The target is the enamine deaminase RidA from Actinomycetes.

Target sequence: MTLQKTFDNPAAVPPPAGSFSHVVRLGLGGDDALLFVSGQVALDADGRVVGPADMRAQARHVMESLAAILAAHGGTLADVVNIRSFVTDMGLLAEYAEVRRGYFSGPPPSSTTVEVSRLFRDSALLEVEITAAVTGGQGA

Starting nanobody (VHH), numbered sequentially along its chain: EVQLVESGGGLVQPGRSLTLSCAASGFTVSTNVLGWYRQAPGKQRELVAAIFKEYKNYADSVKGRFTISRDNAKNSIYLQMNSLRPEDTALYYCAATLYGTGKRYWGQGTQVTVSS

Modelled complex:
Amino acid sequence: MTLQKTFDNPAAVPPPAGSFSHVVRLGLGGDDALLFVSGQVALDADGRVVGPADMRAQARHVMESLAAILAAHGGTLADVVNIRSFVTDMGLLAEYAEVRRGYFSGPPPSSTTVEVSRLFRDSALLEVEITAAVTGGQGA
Amino acid sequence: EVQLVESGGGLVQPGRSLTLSCAASGFTVSTNVLGWYRQAPGKQRELVAAIFKEYKNYADSVKGRFTISRDNAKNSIYLQMNSLRPEDTALYYCAATLYGTGKRYWGQGTQVTVSS
């Protein structure tokens, strides 16, 4: 059995700024897969940070980007099993948590949240990385 | 009750076109992840095209030839298949993954056969 790997950059998010893929699909057999999604920062189409100094706006943009990447592979945020969040100011954690809670309705994924000195863009407050498990075996 | 009903399959000659339709009930297509999958004999089922909000995605093997679309008023999605090839022969399924729950539903499939 050959392990299937697919490297993809869905058009729903700006192209990667470096040598990485936005998502890697690792096939588990049949229609099942793990999706490894690179950390997302709230960037518009021109690569500028959305909502400088506005954690809620950045969090919404990041969660929507993650949802769009998953949808390109037939998944939703309900498929997320692990989430890692990197913030530049823990004083803004409650704002991020409030927005994030609105995007998960079932059992929450495993989670790590840490403060870091800087992110890829100067005004980025948040970066979020996920792993998702998608299945095609549901239905009927 | 969630249902997905595909139609529009058939036998066509190479180079011709077909449009597949999928009528959904029990949920709204505009707010969920919808897609077309296909399974050729002896092969695993593969995602052909997906649509979510304004975003569309295609398998490399069909880019430029197939187009997914959605009609919210009819609660339906479509697959326009142009320049069909024998290797497009497969049973084509409509599938939906519901926002919030992640639960996935499949239609019964519609056969597309591309043959001289």
């Amino acid at each position: 059995m050959t392990l299937q790997k697919t490297f993809d950059n869905p058009a729903a998010v700006p192209p990667p700024a470096g040598s990485f893929s936005h998502v890697v699909r690792l096939g588990l057999g049949g229609d099942d897969a793990l999706l490894f999604v690179s950390g997302q920062v709230a960037l518009d189409a021109d690569g500028r940070v959305v909502g400088p100094a506005d954690m809620r706006a950045q969090a919404r943009h990041v969660m929507e980007s993650l949802a769009a990447i998953l949808a390109a592979h037939g998944g939703t945020l309900a498929d997320v099993v692990n989430i890692r969040s990197f913030v530049t100011d823990m004083g803004l954690l409650a704002e991020y948590a409030e927005v994030r809670r609105g995007y998960f309705s079932g059992p929450p994924p495993s989670s790590t949240t840490v403060e870091v000195s800087r992110l890829f863009r100067d005004s980025a407050l948040l970066e979020v990385e996920i792993t998702a498990a998608v299945t095609g075996g549901q239905g009927a | 009750e969630v249902q997905l009903v595909e139609s529009g399959g058939g036998l066509v000659q190479p180079g011709r076109s077909l449009t597949l339709s999928c009528a959904a009930s029990g949920f709204t297509v505009s707010t969920n992840v919808l897609g077309w999958y296909r399974q050729a004999p002896g092969k695993q089922r593969e995602l052909v095209a997906a649509i979510f909000k304004e975003y569309k995605n295609y398998a490399d093997s069909v880019k430029g030839r197939f187009t997914i679309s959605r009609d919210n008023a009819k609660n339906s999605i479509y697959l326009q298949m142009n320049s069909l090839r024998p290797e497009d022969t497969a049973l084509y399924y409509c599938a939906a993954t519901l926002y919030g729950t992640g639960k996935r539903y499949w239609g019964q499939g519609t056969q597309v056969t591309v043959s001289s």

All structures and binding outcomes described here are computed predictions, not measurements.

## Design 1

What does R104->N do in the binder's CDR3 loop? It is predicted to diminish binding. R104 hydrogen-bonds to the backbone of target G74 and T135 and rests against G136, whereas the variant has no reliable pose. Asparagine can also donate hydrogen bonds, but is probably too short to span these sites. The starting design remains the running best.

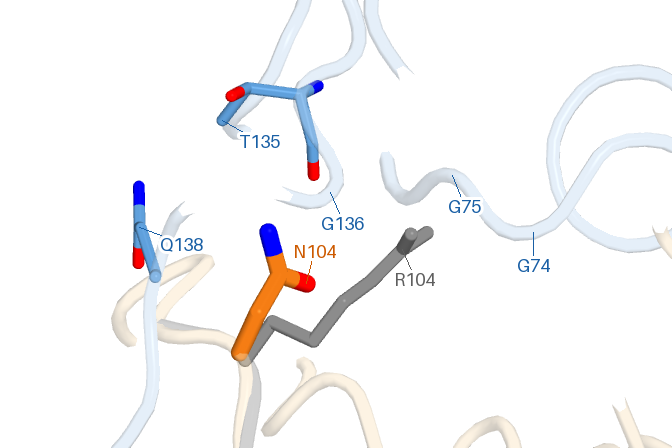
R104->N overlaid on the earlier pose, with the old side chain gray, the new one orange, and target G74, G75, T135, G136 and Q138 blue. Only one of the repeated predictions is pictured each time, with dashes for its possible hydrogen bonds; some don't hold up in repeat predictions, and the text doesn't count them.

## Design 2

How does L98->T, also in CDR3, fare? This design is a poorer predicted binder. L98 only grazes target T76, yet with threonine the model cannot place the binder with confidence. So slight a contact does not explain the loss; leucine may help shape the loop.

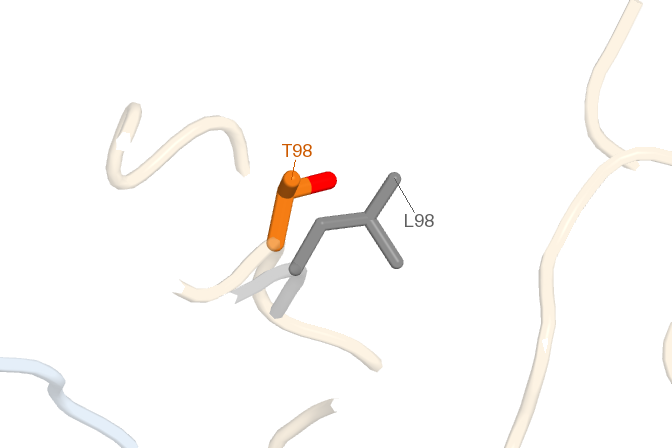
L98->T, with no target residue near enough to draw.

## Design 3

What if the charge is reversed with R104->D? Predicted binding is reduced, and no dependable pose emerges. Arginine donates hydrogen bonds to the backbone of target G74 and T135, a job that a short, negative aspartate is unlikely to take over.

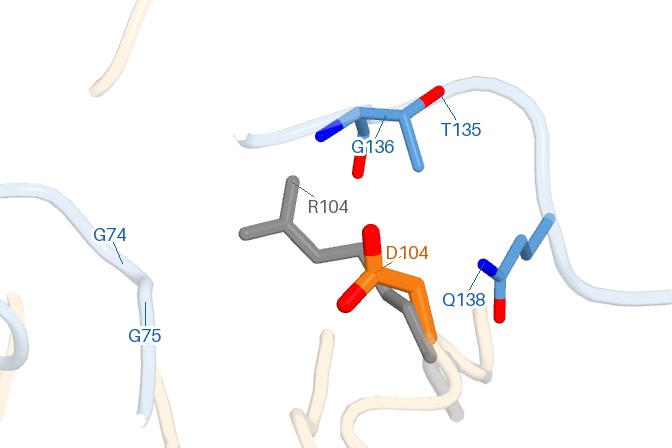
R104->D overlaid on the earlier pose, near target G74, T135 and G136.

## Design 4

What happens with G100->D in CDR3? Predicted binding is improved, and this design becomes the running best. Both residues make a backbone hydrogen bond to target S105, while binder W106 stops packing against target G136. The contacts do not account for the gain, though replacing a flexible glycine may steady the loop.

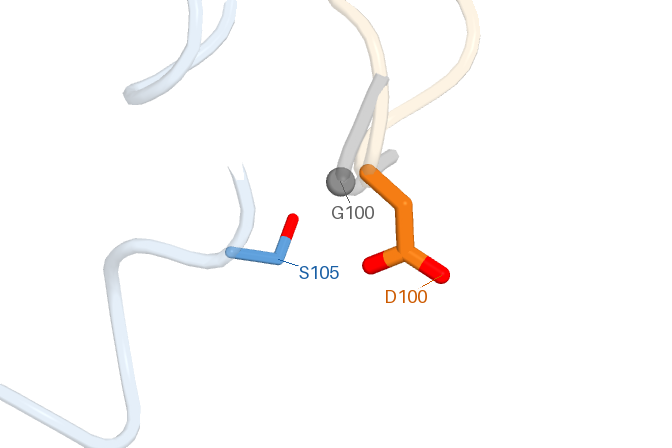
G100->D beside target S105.

## Design 5

With D100 in place, what does the neighboring edit Y99->D do? The design is far less likely to bind, by the model. Y99 lies against target T76 and hydrogen-bonds to it through its own backbone; the variant's placement is uncertain. Aspartate probably offers too little packing surface, and its charge is costly to shield from water.

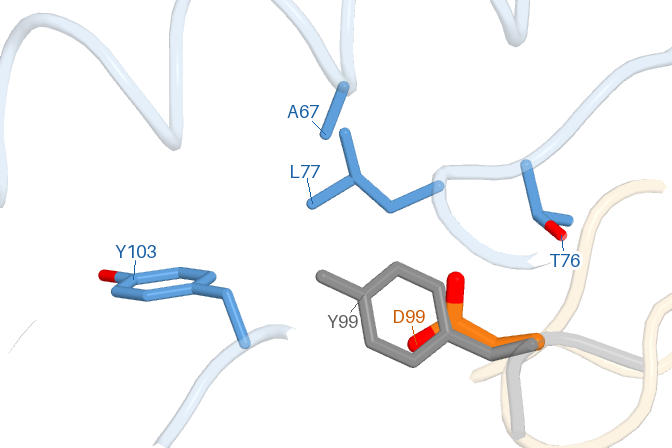
Y99->D among target A67, T76, L77 and Y103.

## Design 6

How does CDR2 respond to F52->W? The edit is predicted to stabilize the complex, and joins D100 in the running best. F52 touches A67 and A71 on a target helix, and W52 covers A68 as well. Binder Y55 also gains a hydrogen bond to target E64. Small alanine side chains leave a shallow, nonpolar surface, which plausibly suits the broader ring.

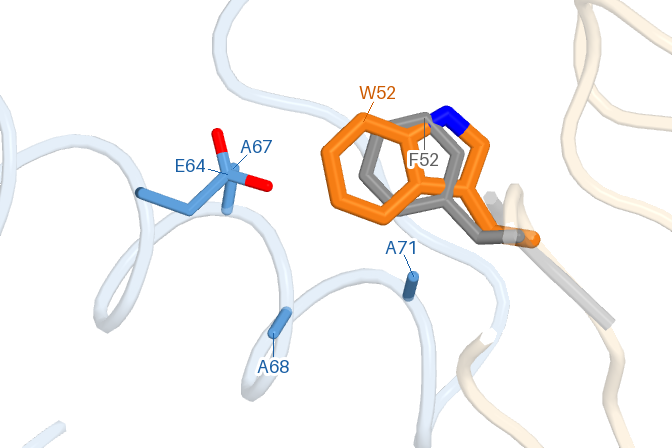
F52->W beside target E64, A67, A68 and A71.

## Design 7

What follows from Y105->Q at the end of CDR3? Predicted binding is greatly reduced. Y105 leans on G139 in the target's tail, and with glutamine the model finds no convincing arrangement. A flat ring can lie closely against glycine's exposed backbone, but that modest contact may not explain the whole loss.

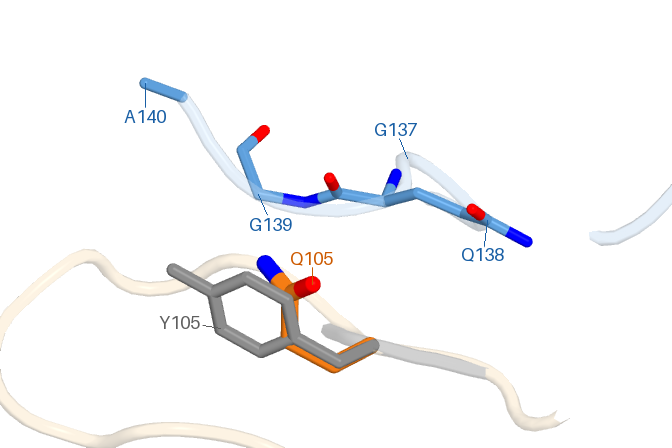
Y105->Q overlaid on the earlier pose, near target G137, Q138, G139 and A140.

## Design 8

What about exchanging one ring for another with Y99->H? The result is a much poorer predicted binder. Tyrosine's packing and backbone hydrogen bond with target T76 give way to an uncertain pose. Histidine is smaller and more polar, which suggests that an aromatic ring alone is not enough here.

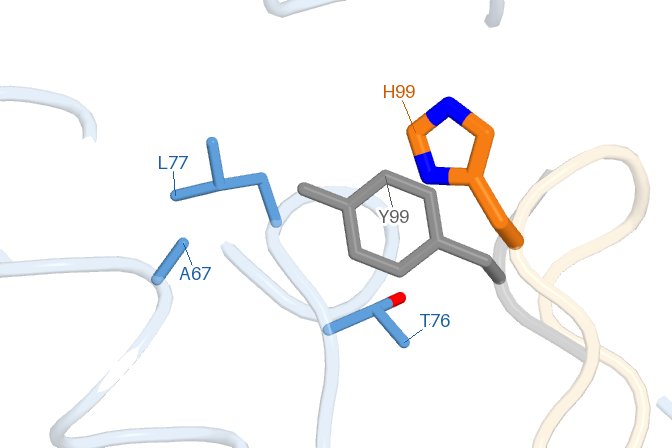
Y99->H beside target A67, T76 and L77.

## Design 9

Where does W52->S lead? It is predicted to destabilize the complex severely. W52 spreads across target A67, A68 and A71, while the serine variant cannot be placed reliably. Tryptophan, phenylalanine and serine rank in that order, consistent with a need for broad nonpolar cover on this helix.

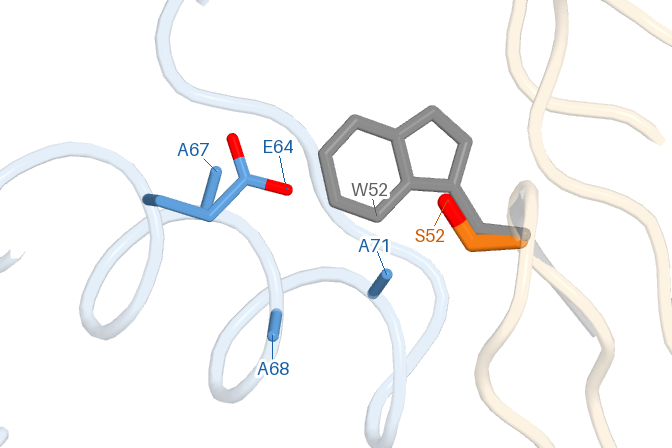
W52->S overlaid on the earlier pose, near target E64, A67, A68 and A71.

## Design 10

What is the effect of a small hydroxyl side chain, through R104->S? By the model, this design is far less likely to bind. In the running best, R104 hydrogen-bonds to the backbone of target G74; serine leaves the binding mode unresolved. Asparagine, aspartate and serine all lack arginine's reach and positive charge, and either property could matter.

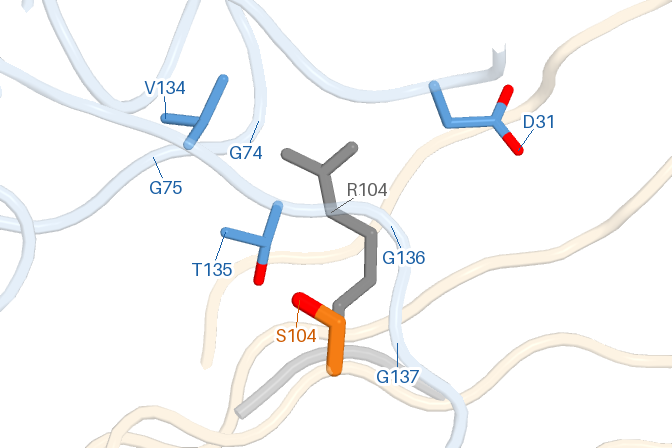
R104->S overlaid on the earlier pose, near target D31, G74, T135 and G136.

## Design 11

What does Y55->F change in CDR2? It is predicted to diminish binding sharply. F55 still sits against target A12 and A68, as tyrosine does, but cannot make the hydrogen bond to target E64. Because the two side chains differ only by a hydroxyl, that bond is the likeliest reason for the difference.

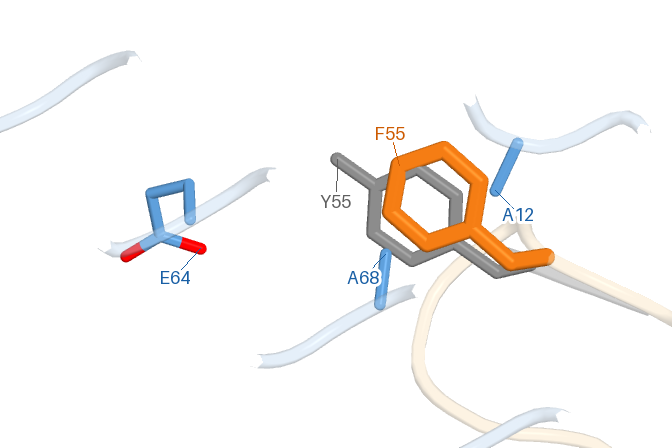
Y55->F beside target A12, E64 and A68.

## Design 12

How does the CDR2 edit A50->F turn out? Predicted binding is much reduced. A50 fits against target A72, and the phenylalanine variant has no trustworthy pose. Where two methyl groups already meet, there is probably no room for a ring, even though extra bulk is favored at nearby binder position 52.

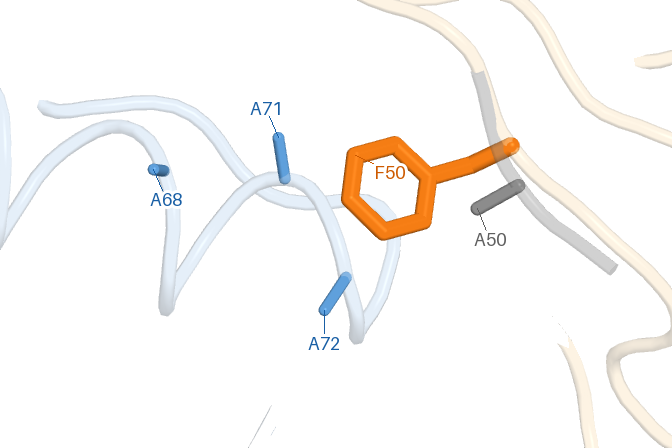
A50->F beside target A68, A71 and A72.

## Design 13

What comes of K53->F in the same loop? This design is a far poorer predicted binder. K53 forms a salt bridge with target E64, whereas the variant settles into no clear position. Phenylalanine cannot pair with a carboxylate, so the loss of charge complementarity is a likely cause.

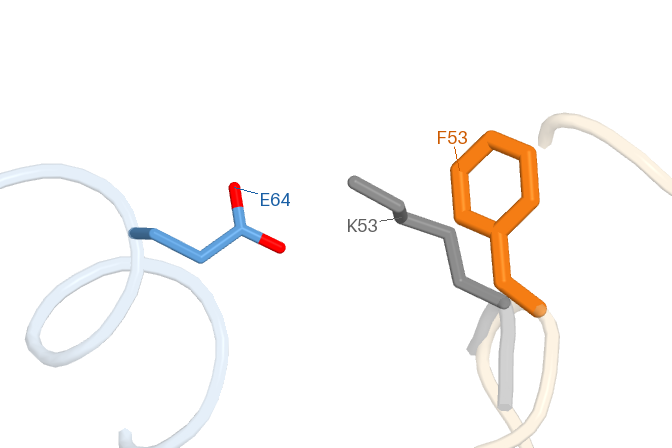
K53->F overlaid on the earlier pose, near target E64.

## Design 14

And the same exchange in CDR3, K103->F? It is predicted to destabilize the complex. K103 has no lasting contact with the target, while F103 reaches target A140, so the contacts do not explain the result. Touching the very end of a chain may be worth little, and lysine may better suit an exposed position.

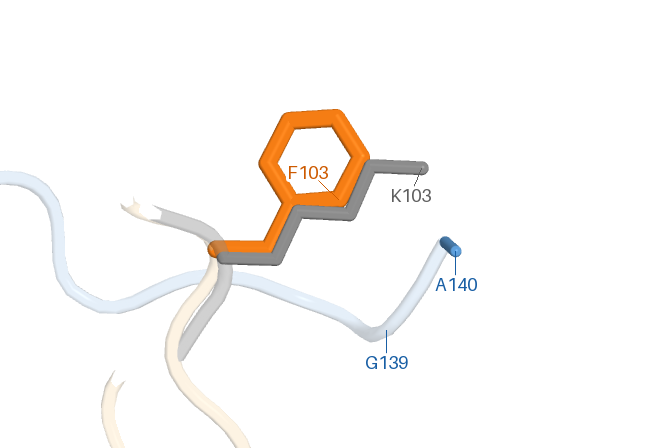
K103->F beside target G139 and A140.

## Design 15

What does an amide side chain bring in Y99->N? The design is much less likely to bind, by the model. N99 still touches target T76 but loses the backbone hydrogen bond to it, and binder Y55 loses its bond to target E64. Together with aspartate and histidine, this suggests that tyrosine's large ring helps seat the binder in a way that smaller, more polar residues cannot.

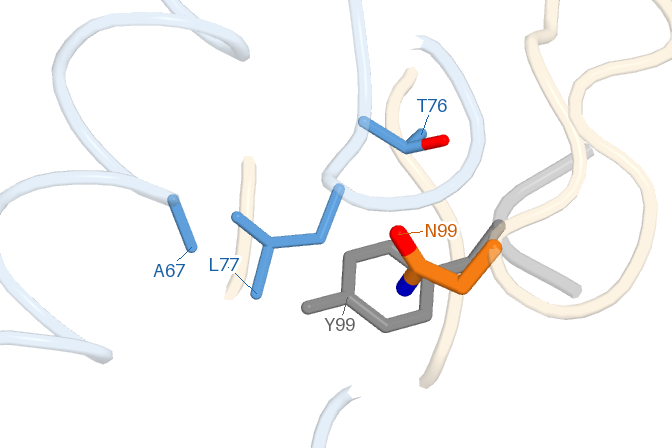
Y99->N beside target A67, T76 and L77.

## Design 16

How does V33->D play out in CDR1? It is predicted to diminish binding greatly. V33 nestles against target A71, G74 and T76, and the variant yields no credible pose. Aspartate would probably bury a charge on a patch that has no positive partner for it.

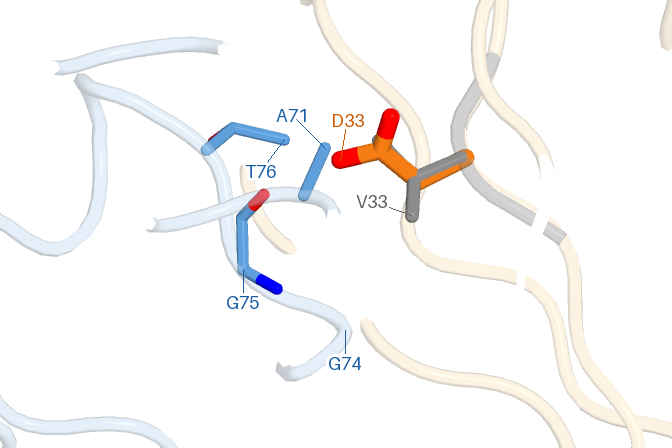
V33->D overlaid on the earlier pose, near target A71, G74, G75 and T76.

## Design 17

What happens with T97->S in CDR3? The edit is predicted to boost binding and is kept in the running best. S97 retains the hydrogen bond to the backbone of target G74 but gives up threonine's packing against T76. Binder R104 regains its bond to the backbone of target T135, while binder Y99 and D100 lose their backbone bonds to target T76 and S105, respectively. Removing a methyl group may let the loop settle differently, though this mixed exchange does not clearly explain the gain.

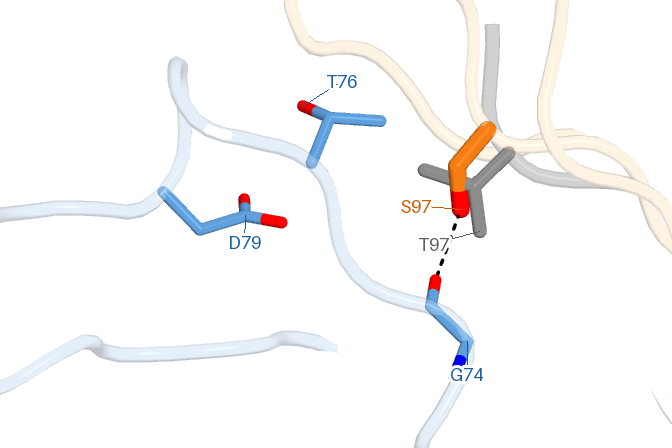
T97->S beside target G74, T76 and D79.

## What the predictions favor

The best design overall carries F52->W, T97->S and G100->D, and is a far better predicted binder than the start, with a confidently modelled interface.

Final sequence: EVQLVESGGGLVQPGRSLTLSCAASGFTVSTNVLGWYRQAPGKQRELVAAIWKEYKNYADSVKGRFTISRDNAKNSIYLQMNSLRPEDTALYYCAASLYDTGKRYWGQGTQVTVSS

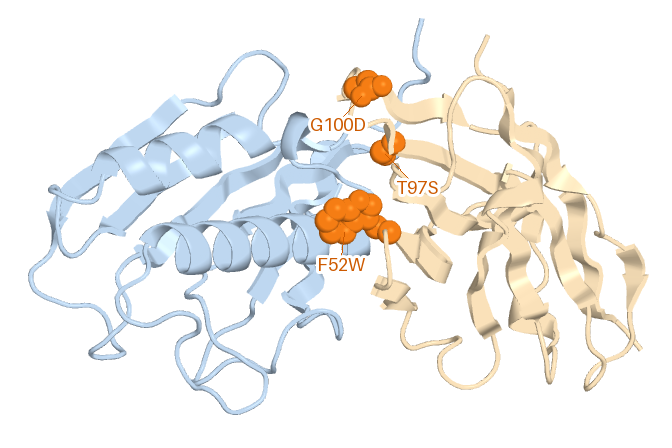
The final complex, with the target pale blue, the binder pale orange and the side chains that differ from the start as orange spheres.

Against the target's alanine-rich helix, the predictions favor nonpolar binder residues of matching size: broad W52 over A67, A68 and A71, compact V33 by A71, and small A50 against A72. Target E64 is best served by polar partners, namely the positive charge of binder K53 and probably the hydroxyl of Y55, although that hydrogen bond is not evident in the final complex.

Along the target's loops, the predictions favor hydrogen bonds to exposed backbone, from a small binder S97 to target G74 and from a long binder R104 to target G74 and T135. CDR3 also does best with tyrosine at 99 and 105, and with L98, D100 and K103, whose roles are less clear. Binder R45 pairs with target D31, and binder L47, N57 and W106 meet target H73, A72 and G136, respectively, but no edit tests these contacts.

The predictions argue against shrinking the binder's aromatic residues at 52, 99 and 105, shortening R104, or removing the partners of target E64. They also disfavor bulk at binder position 50 and a negative charge at 33.